# Side-chain replacements in a nanobody against a CarD family regulator

The target was a bacterial CarD family transcriptional regulator: MYDVGDKVVYPHHGAGTVVKKEKREVLGEQREYLTIKILHNDMTVQVPSENADKVGLRRVIGEKEIGGVLTALTGVSTEMPKNWNRRFKHNRDKMKTGDILELAEVVRNLALRDREKGLSTGEKQMFVKAKKILASELMYAKDMDEETCADWLEEVLASDSPPKKKPAAKKKAAAAATA

The starting nanobody, numbered sequentially along its chain: DVQLVESGGGLVQAGGSLRVSCAASGRTSTIAIMGWFRQAPGKEREFVAAIAFEGGPLYYADSVKGRFTISRDSAKNTVYLQMNSLKPEDTAVYYCAASVSKDTGGLYRPGFYDYWGQGTQVTVSS

Predicted complex (target, then binder):
Amino acid sequence: MYDVGDKVVYPHHGAGTVVKKEKREVLGEQREYLTIKILHNDMTVQVPSENADKVGLRRVIGEKEIGGVLTALTGVSTEMPKNWNRRFKHNRDKMKTGDILELAEVVRNLALRDREKGLSTGEKQMFVKAKKILASELMYAKDMDEETCADWLEEVLASDSPPKKKPAAKKKAAAAATA
Amino acid sequence: DVQLVESGGGLVQAGGSLRVSCAASGRTSTIAIMGWFRQAPGKEREFVAAIAFEGGPLYYADSVKGRFTISRDSAKNTVYLQMNSLKPEDTAVYYCAASVSKDTGGLYRPGFYDYWGQGTQVTVSS
Repeated sequence: MYDVGDKVVYPHHGAGTVVKKEKREVLGEQREYLTIKILHNDMTVQVPSENADKVGLRRVIGEKEIGGVLTALTGVSTEMPKNWNRRFKHNRDKMKTGDILELAEVVRNLALRDREKGLSTGEKQMFVKAKKILASELMYAKDMDEETCADWLEEVLASDSPPKKKPAAKKKAAAAATA
Repeated sequence: DVQLVESGGGLVQAGGSLRVSCAASGRTSTIAIMGWFRQAPGKEREFVAAIAFEGGPLYYADSVKGRFTISRDSAKNTVYLQMNSLKPEDTAVYYCAASVSKDTGGLYRPGFYDYWGQGTQVTVSS
């Protein structure tokens, strides 16, 4: 159940806000619609409320879930099938769950594989998509703009332990130290 | 394969209303998303609205939200675009489009769509 003001994530489109909730008559039937303003592409989506869960709509995560995401993004990769076809399907199935912790595992595993062996074209596309979806939810949860959140995500992925809190000040200091 | 036929275009005064329809025929069971695009003279084809068949979400460009309503009659394989509060800038050829992809992330781009109608002219006079 969703209400006006709720911050949400919509599959394939990223984060948005519920801005309106209204009943409409459609083909002789009364149906309640949620109007969602999508942050990333400035699009408006109207979803029948009864189908919100079916289409994968969910609330933006809270602090406990952020902690779990950070742990997954900085931890040792989870096991992936060694066979390319099974590995690709394994990751794709995890992304389809709509579970943000599953998504974080996919992102971490692909990041580590990219550093070690490189990614196939299909894996690169999956990696970019997974990072975009994850960043869009973290934007709302961490109250960051998209660029700052993307930079933050890359810093986290380069790490072997969860950051306690904070922004990429170290990288900025290193750039400023150049002559 | 799939054929899309638009109808209902015409001339209307500013502030008026018009409904255009798109009937799909052929292998329609493969269609996952239908939408409307429009093209004014000298401009590129732009997204107007779309409906995803699974779950029924509706998508609108900012320029038409609140004025246009997309709907679907699945029994007739027909999608409608109700256009209210029309402005001269809405003057365009309106194209129906259909995609077999369920991935809604790109639905605002013409390249996402596999099938297109021939278009119907909508002219809004001042």

All structures and effects on binding described here were computed, not measured.

## Trial 1: Leu58Ser

After Leu58Ser, the predicted interface was about as stable as that of the starting design, which remained the reference, or best design so far. In CDR2, leucine had rested against target Tyr33 and Gln46. Serine gave up that packing but kept the main-chain hydrogen bond to Gln46, while binder Gly55 lost its bond to target Asn51. The leucine side chain apparently contributed little.

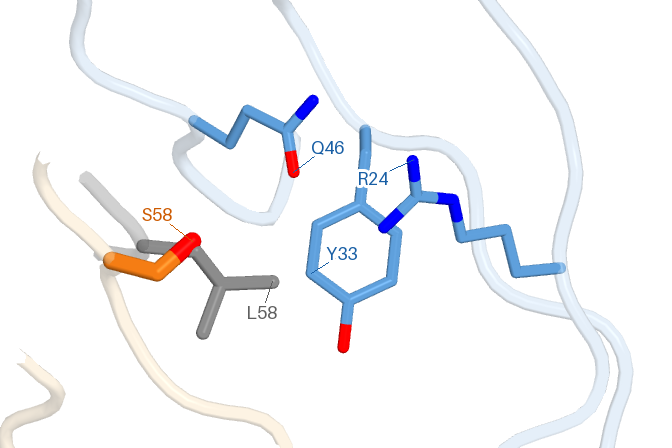
Leu58Ser, with the old side chain gray, the new one orange, and target Arg24, Tyr33 and Gln46 blue. Only one of the repeated predictions is pictured each time, with dashes for its possible hydrogen bonds; the description keeps to bonds found in a majority of the models.

## Trial 2: Pro57Phe and Tyr108Met

Between the reference and the Pro57Phe, Tyr108Met variant, the better predicted binder was the reference. Proline had touched target Val55, and the CDR3 tyrosine had touched target Met43. Neither new residue could be placed reliably, so contacts could not explain the decline.

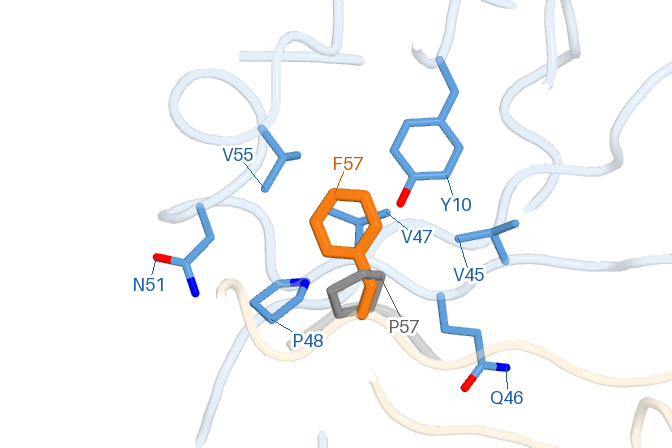
Pro57Phe with target Tyr10, Val47, Pro48 and Val55.

## Trial 3: Tyr108Trp

Tyr108Trp was predicted to leave the nanobody binding about as tightly, and was not kept. Tryptophan lay against target Met43 as tyrosine had, so the larger ring found no additional partner.

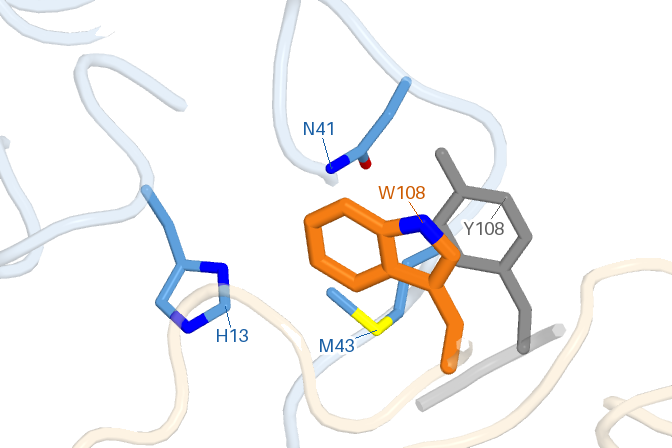
Tyr108Trp with target His13, Asn41 and Met43.

## Trial 4: Gly55Tyr

The Gly55Tyr variant, built from the reference, was modelled as a far stronger binder and took its place. Glycine had offered only a backbone hydrogen bond to target Asn51. Tyrosine kept it and settled against Asn51, Lys54 and Val55, on a helical part of the target. Binder Asp62 also gained contact with target Lys37 and Met43. Covering the helical patch with a broad ring, where there had been no side chain, probably explained the gain.

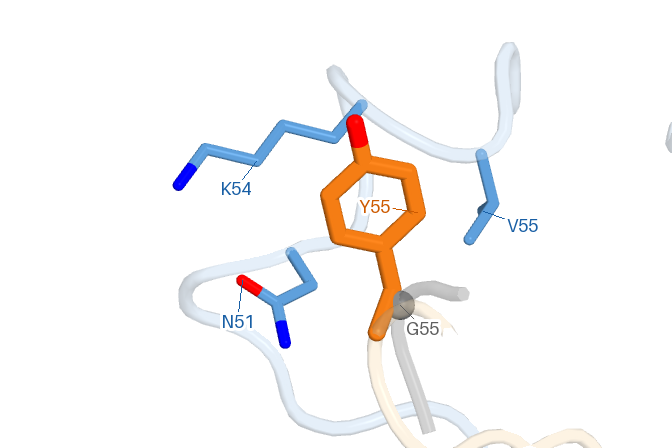
Gly55Tyr with target Asn51, Lys54 and Val55.

## Trial 5: Tyr59Trp and Tyr108Phe

Relative to the reference, Tyr59Trp with Tyr108Phe was expected to bind about the same, and neither was retained. Tryptophan still packed against target Tyr10, His13 and Val45 but lost the hydrogen bond to Tyr10. Phenylalanine reached target His13 as well as Met43, while binder Asp62 lost its recent packing. Gains and losses may have cancelled.

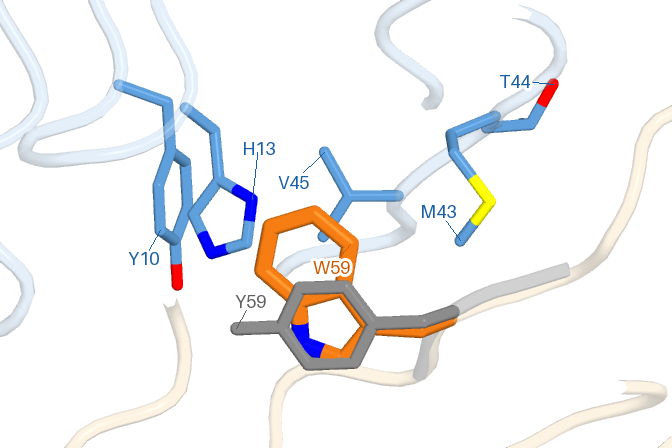
Tyr59Trp with target Tyr10, His13 and Val45.

## Trial 6: Tyr55Lys and Tyr59Phe

For Tyr55Lys with Tyr59Phe, the computed result was weaker binding than the reference. Lysine touched the same helical patch as tyrosine and added a hydrogen bond to the backbone of target Lys54. Phenylalanine kept its packing but, lacking a hydroxyl, lost the bond to target Tyr10. Binder Asp62 also left target Lys37 and Met43. The missing hydroxyl or the more flexible lysine could have been responsible.

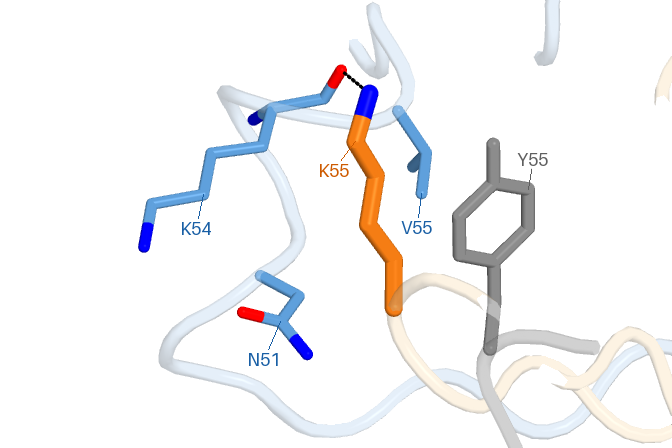
Tyr55Lys with target Asn51, Lys54 and Val55.

## Trial 7: Pro57Val and Gly106Asp

After Pro57Val and Gly106Asp, the modelled interface was more stable, and this variant became the reference. Valine packed against target Val47, whereas proline had met Val55. In CDR3, where glycine had had no lasting partner, aspartate formed a salt bridge with target Lys129, and the backbone of binder Gly105 bonded to the same lysine. Binder Asp62 lost its packing on target Lys37. The charge pair was a plausible source of the gain, but neither replacement was tested alone.

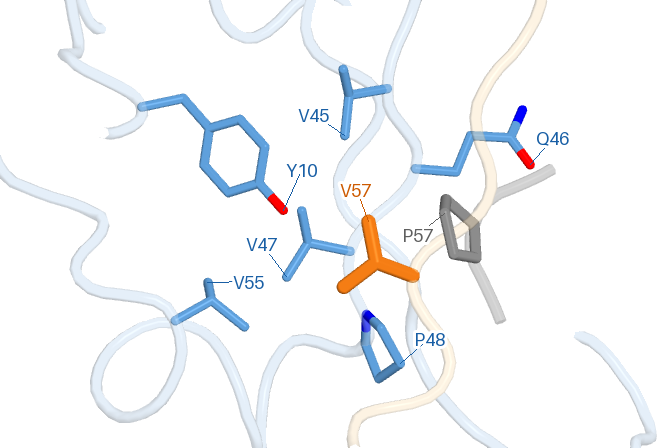
Pro57Val with target Val45, Val47, Pro48 and Val55.

## Trial 8: Leu58Pro and Tyr108Ile

Of the reference and the Leu58Pro, Tyr108Ile variant, the reference was by far the better predicted binder. Proline preserved the contacts with target Gln46, but binder Tyr55 lost its bond to target Asn51, and binder Val57 left target Val47. Isoleucine only grazed target Met43, which also lost contact with binder Phe47. Proline's constrained backbone may have distorted CDR2, although poorer coverage of Met43 could also have mattered.

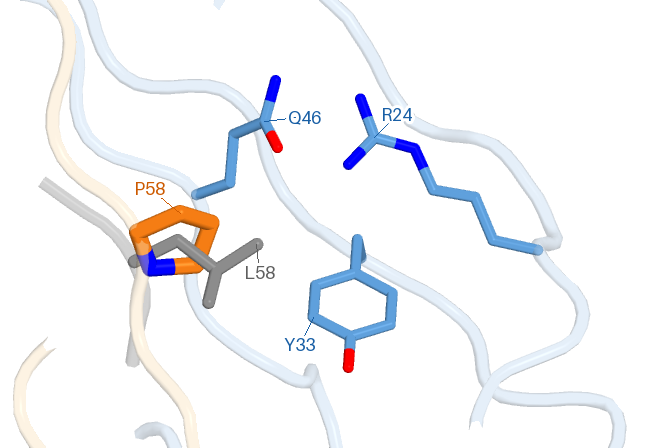
Leu58Pro with target Arg24, Tyr33 and Gln46.

## Trial 9: Tyr108Asp and Arg109Gln

Together, Tyr108Asp and Arg109Gln were predicted to leave the nanobody binding more tightly, and both entered the reference. Aspartate lay against target Met43 as tyrosine had, and neither residue at binder position 109 engaged the target steadily. Binder Asp62 even lost a salt bridge to target Lys37 and hydrogen bonds to target Asp42 and Thr44. The contacts did not explain the gain, though a more negative CDR3 might have suited the basic surface around target Lys129.

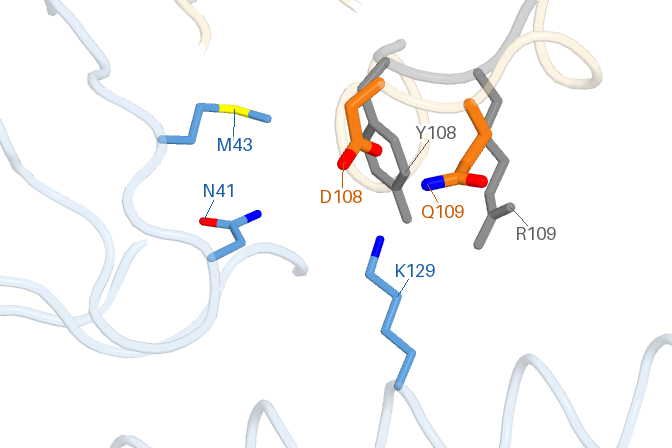
Tyr108Asp and Arg109Gln with target Asn41, Met43 and Lys129.

## Trial 10: Tyr55Asn and Asp106Leu

Built from the new reference, the Tyr55Asn, Asp106Leu variant was a far weaker binder in the prediction. Asparagine kept the backbone bond to target Asn51 but packed only against target Val55. Leucine could not form the salt bridge and scarcely reached target Lys129, while binder Asp103 lost target His12 and Lys96. Both loops appeared to have loosened their hold.

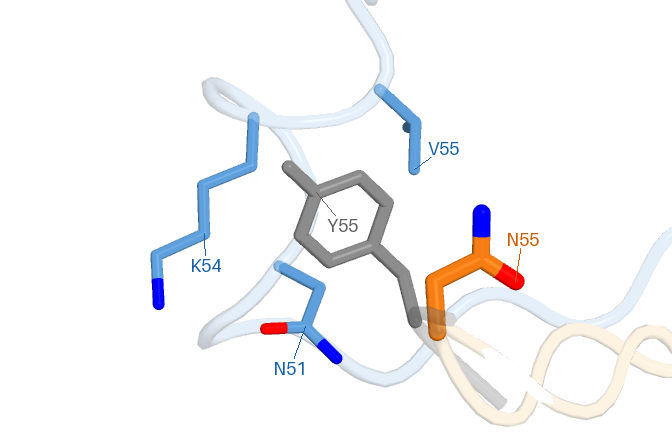
Tyr55Asn with target Asn51, Lys54 and Val55.

## Trial 11: Gly105Arg and Asp106Tyr

Relative to the reference, Gly105Arg with Asp106Tyr was expected to bind far worse. Arginine leaned on target His12 and tyrosine found no stable partner, so both the backbone bond and the salt bridge to target Lys129 disappeared. Among other shifts, binder Asp103 lost its bond to His12. Removing an acid and adding a base probably suited this positive region poorly.

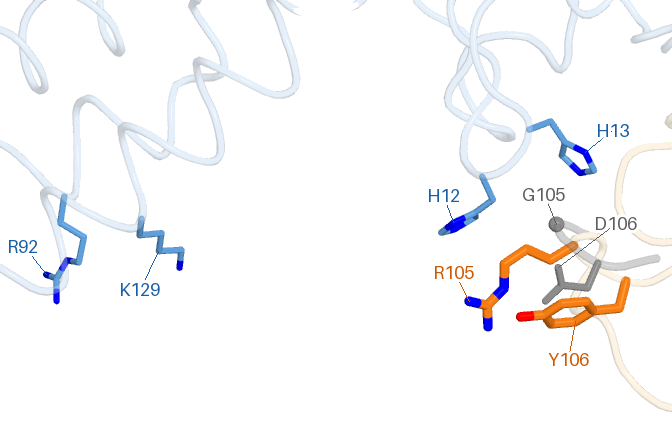
Gly105Arg and Asp106Tyr with target His12, His13, Arg92 and Lys129.

## Trial 12: Asp108His

For Asp108His, computed binding was weaker, so aspartate stayed. Histidine still touched target Met43, and binder Asp62 even gained a salt bridge to target Lys37, leaving no clear explanation in the contacts. This single replacement did show that aspartate was preferred to histidine here, perhaps for its charge.

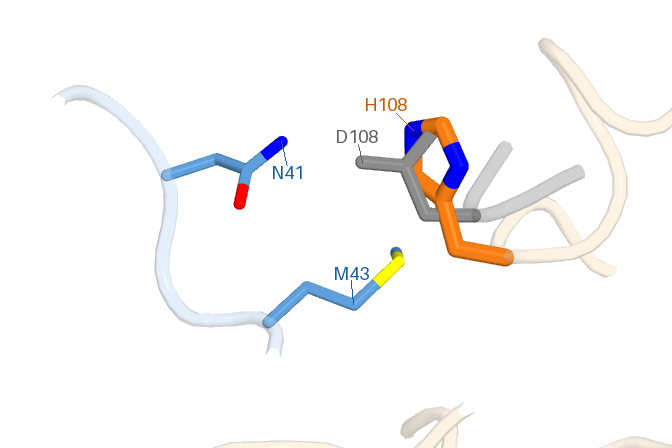
Asp108His with target Asn41 and Met43.

## Trial 13: Tyr59Glu and Asp108Gly

After Tyr59Glu and Asp108Gly, the predicted interface was far less stable than that of the reference. Glutamate hydrogen-bonded to target His13 but lost Tyr10 entirely, and glycine no longer held target Met43. Binder Asp103 and Thr104 lost their bonds to target His12 and His13, while new contacts arose at target Val26, Leu27 and Tyr33. This pattern suggested that the nanobody had shifted at the expense of CDR3.

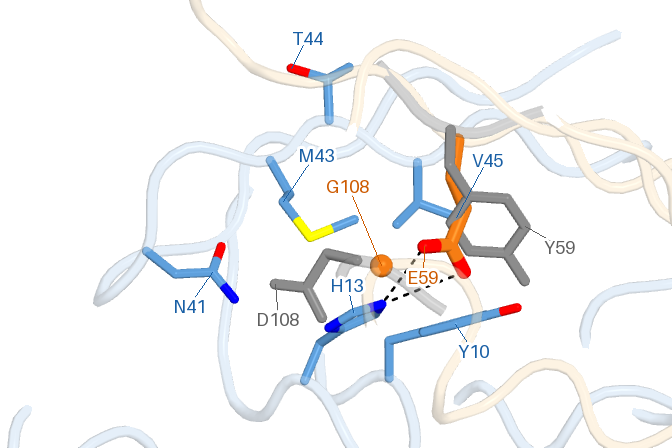
Tyr59Glu and Asp108Gly with target Tyr10, His13, Met43 and Val45.

## Trial 14: Leu58His and Gly105Gln

Between the reference and the Leu58His, Gly105Gln variant, the prediction favored the reference. Both positions kept their backbone bonds. Histidine added packing on target Tyr33, while glutamine bonded to target His12 and lay against it and Lys129. However, binder Phe47 left target Met43 and binder Tyr59 left target His13, losses that may have outweighed the additions.

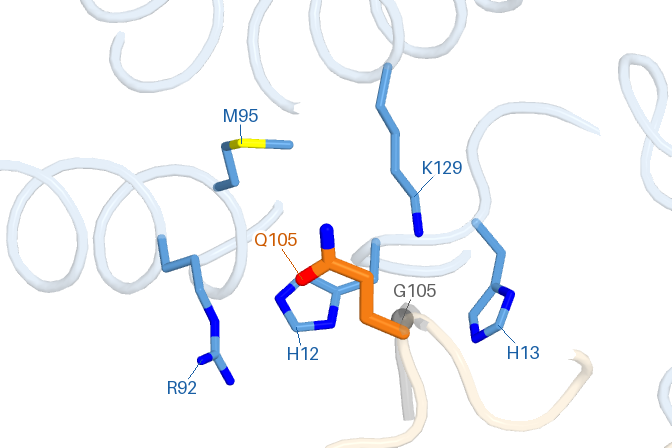
Gly105Gln with target His12, His13, Arg92 and Lys129.

## Trial 15: Val57Phe

Val57Phe was predicted to leave the nanobody binding far less tightly than the reference. Valine had touched only target Val47, whereas phenylalanine also met target Tyr10, Pro48, Asn51 and Val55. Broader contact was therefore no guarantee of a better fit, and the ring may have crowded a space suited to a compact residue.

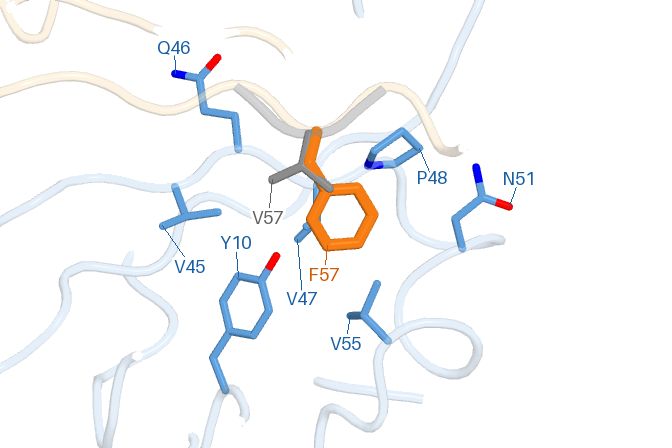
Val57Phe with target Tyr10, Val47, Pro48, Asn51 and Val55.

## Trial 16: Leu58Lys and Phe112His

The Leu58Lys, Phe112His variant, made from the reference, was modelled as the weaker binder. Lysine kept the main-chain bond to target Gln46 but brought a positive charge near target Arg24, and binder Phe47 lost target Met43. Repulsion was a plausible cause. Neither residue at binder position 112 made lasting target contact, though an effect on the shape of CDR3 remained possible.

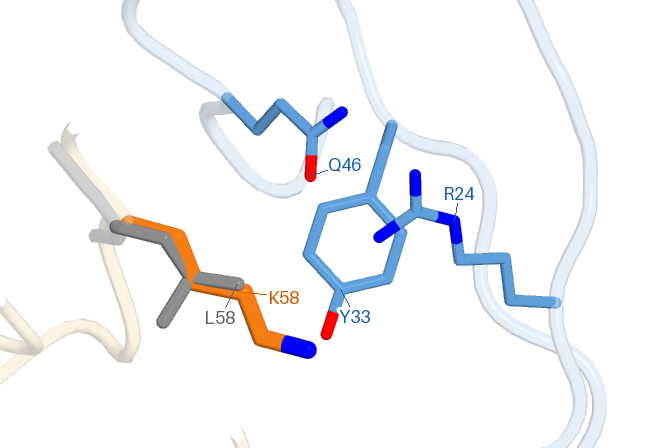
Leu58Lys with target Arg24, Tyr33 and Gln46.

## Trial 17: Tyr55Gly

Relative to the reference, Tyr55Gly was expected to bind worse, so tyrosine stayed. The backbone bond to target Asn51 survived, but packing against target Asn51, Lys54 and Val55 vanished, and binder Phe47 parted from target Met43. This reversal supported the idea that the ring itself mattered, even after the later changes.

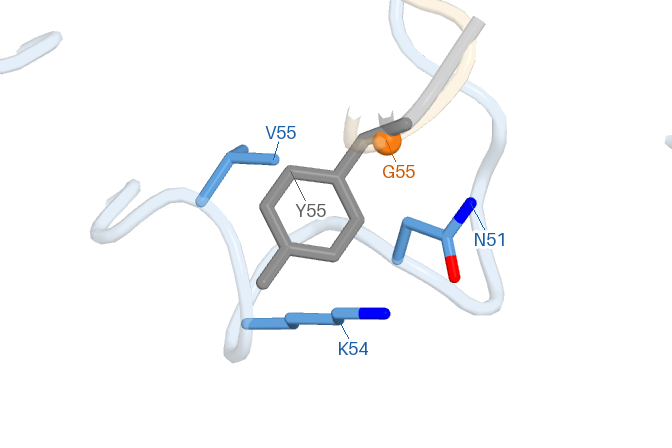
Tyr55Gly with target Asn51, Lys54 and Val55.

## What the target wanted from a binder

The best design was the reference from trial 9, carrying Gly55Tyr, Pro57Val, Gly106Asp, Tyr108Asp and Arg109Gln. It was predicted to bind far better than the starting nanobody, with a confidently modelled interface.

Its sequence: DVQLVESGGGLVQAGGSLRVSCAASGRTSTIAIMGWFRQAPGKEREFVAAIAFEYGVLYYADSVKGRFTISRDSAKNTVYLQMNSLKPEDTAVYYCAASVSKDTGDLDQPGFYDYWGQGTQVTVSS

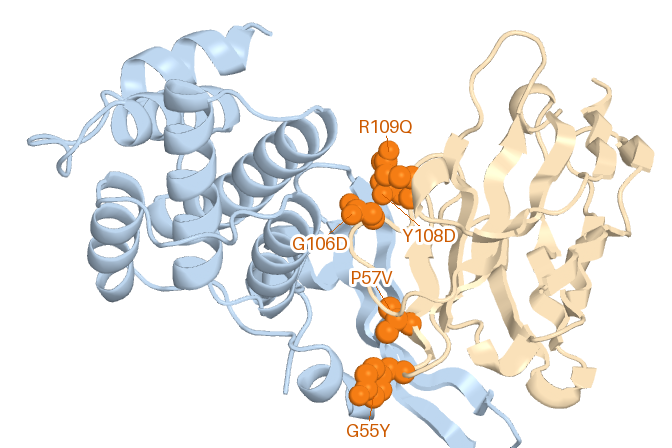
The final complex, with the target pale blue, the binder pale orange and side chains that differ from the start as orange spheres.

Around CDR2, the predictions favored main-chain pairing of binder Leu58 and Tyr60 with the target strand bearing Gln46 and Thr44. Alongside it, they favored tyrosine at binder position 55 to cover the helical patch, a compact residue at 57 against target Val47, and an aromatic residue at 59 against target Tyr10, His13 and Val45.

In CDR3, they favored acidic side chains, with binder Asp103 paired to target Arg92, binder Asp106 to target Lys129, and binder Asp108 beside target Met43. Binder Thr104 and Gly105 added hydrogen bonds to target His13 and Lys129, respectively.

The clearest things to avoid in the binder were phenylalanine at 57, glycine at 55 and histidine at 108, each tested alone. Proline or lysine at 58, glutamate at 59, long side chains at 105 and loss of the acid at 106 also accompanied weaker predicted binding, but only in paired replacements, so their individual costs remained uncertain.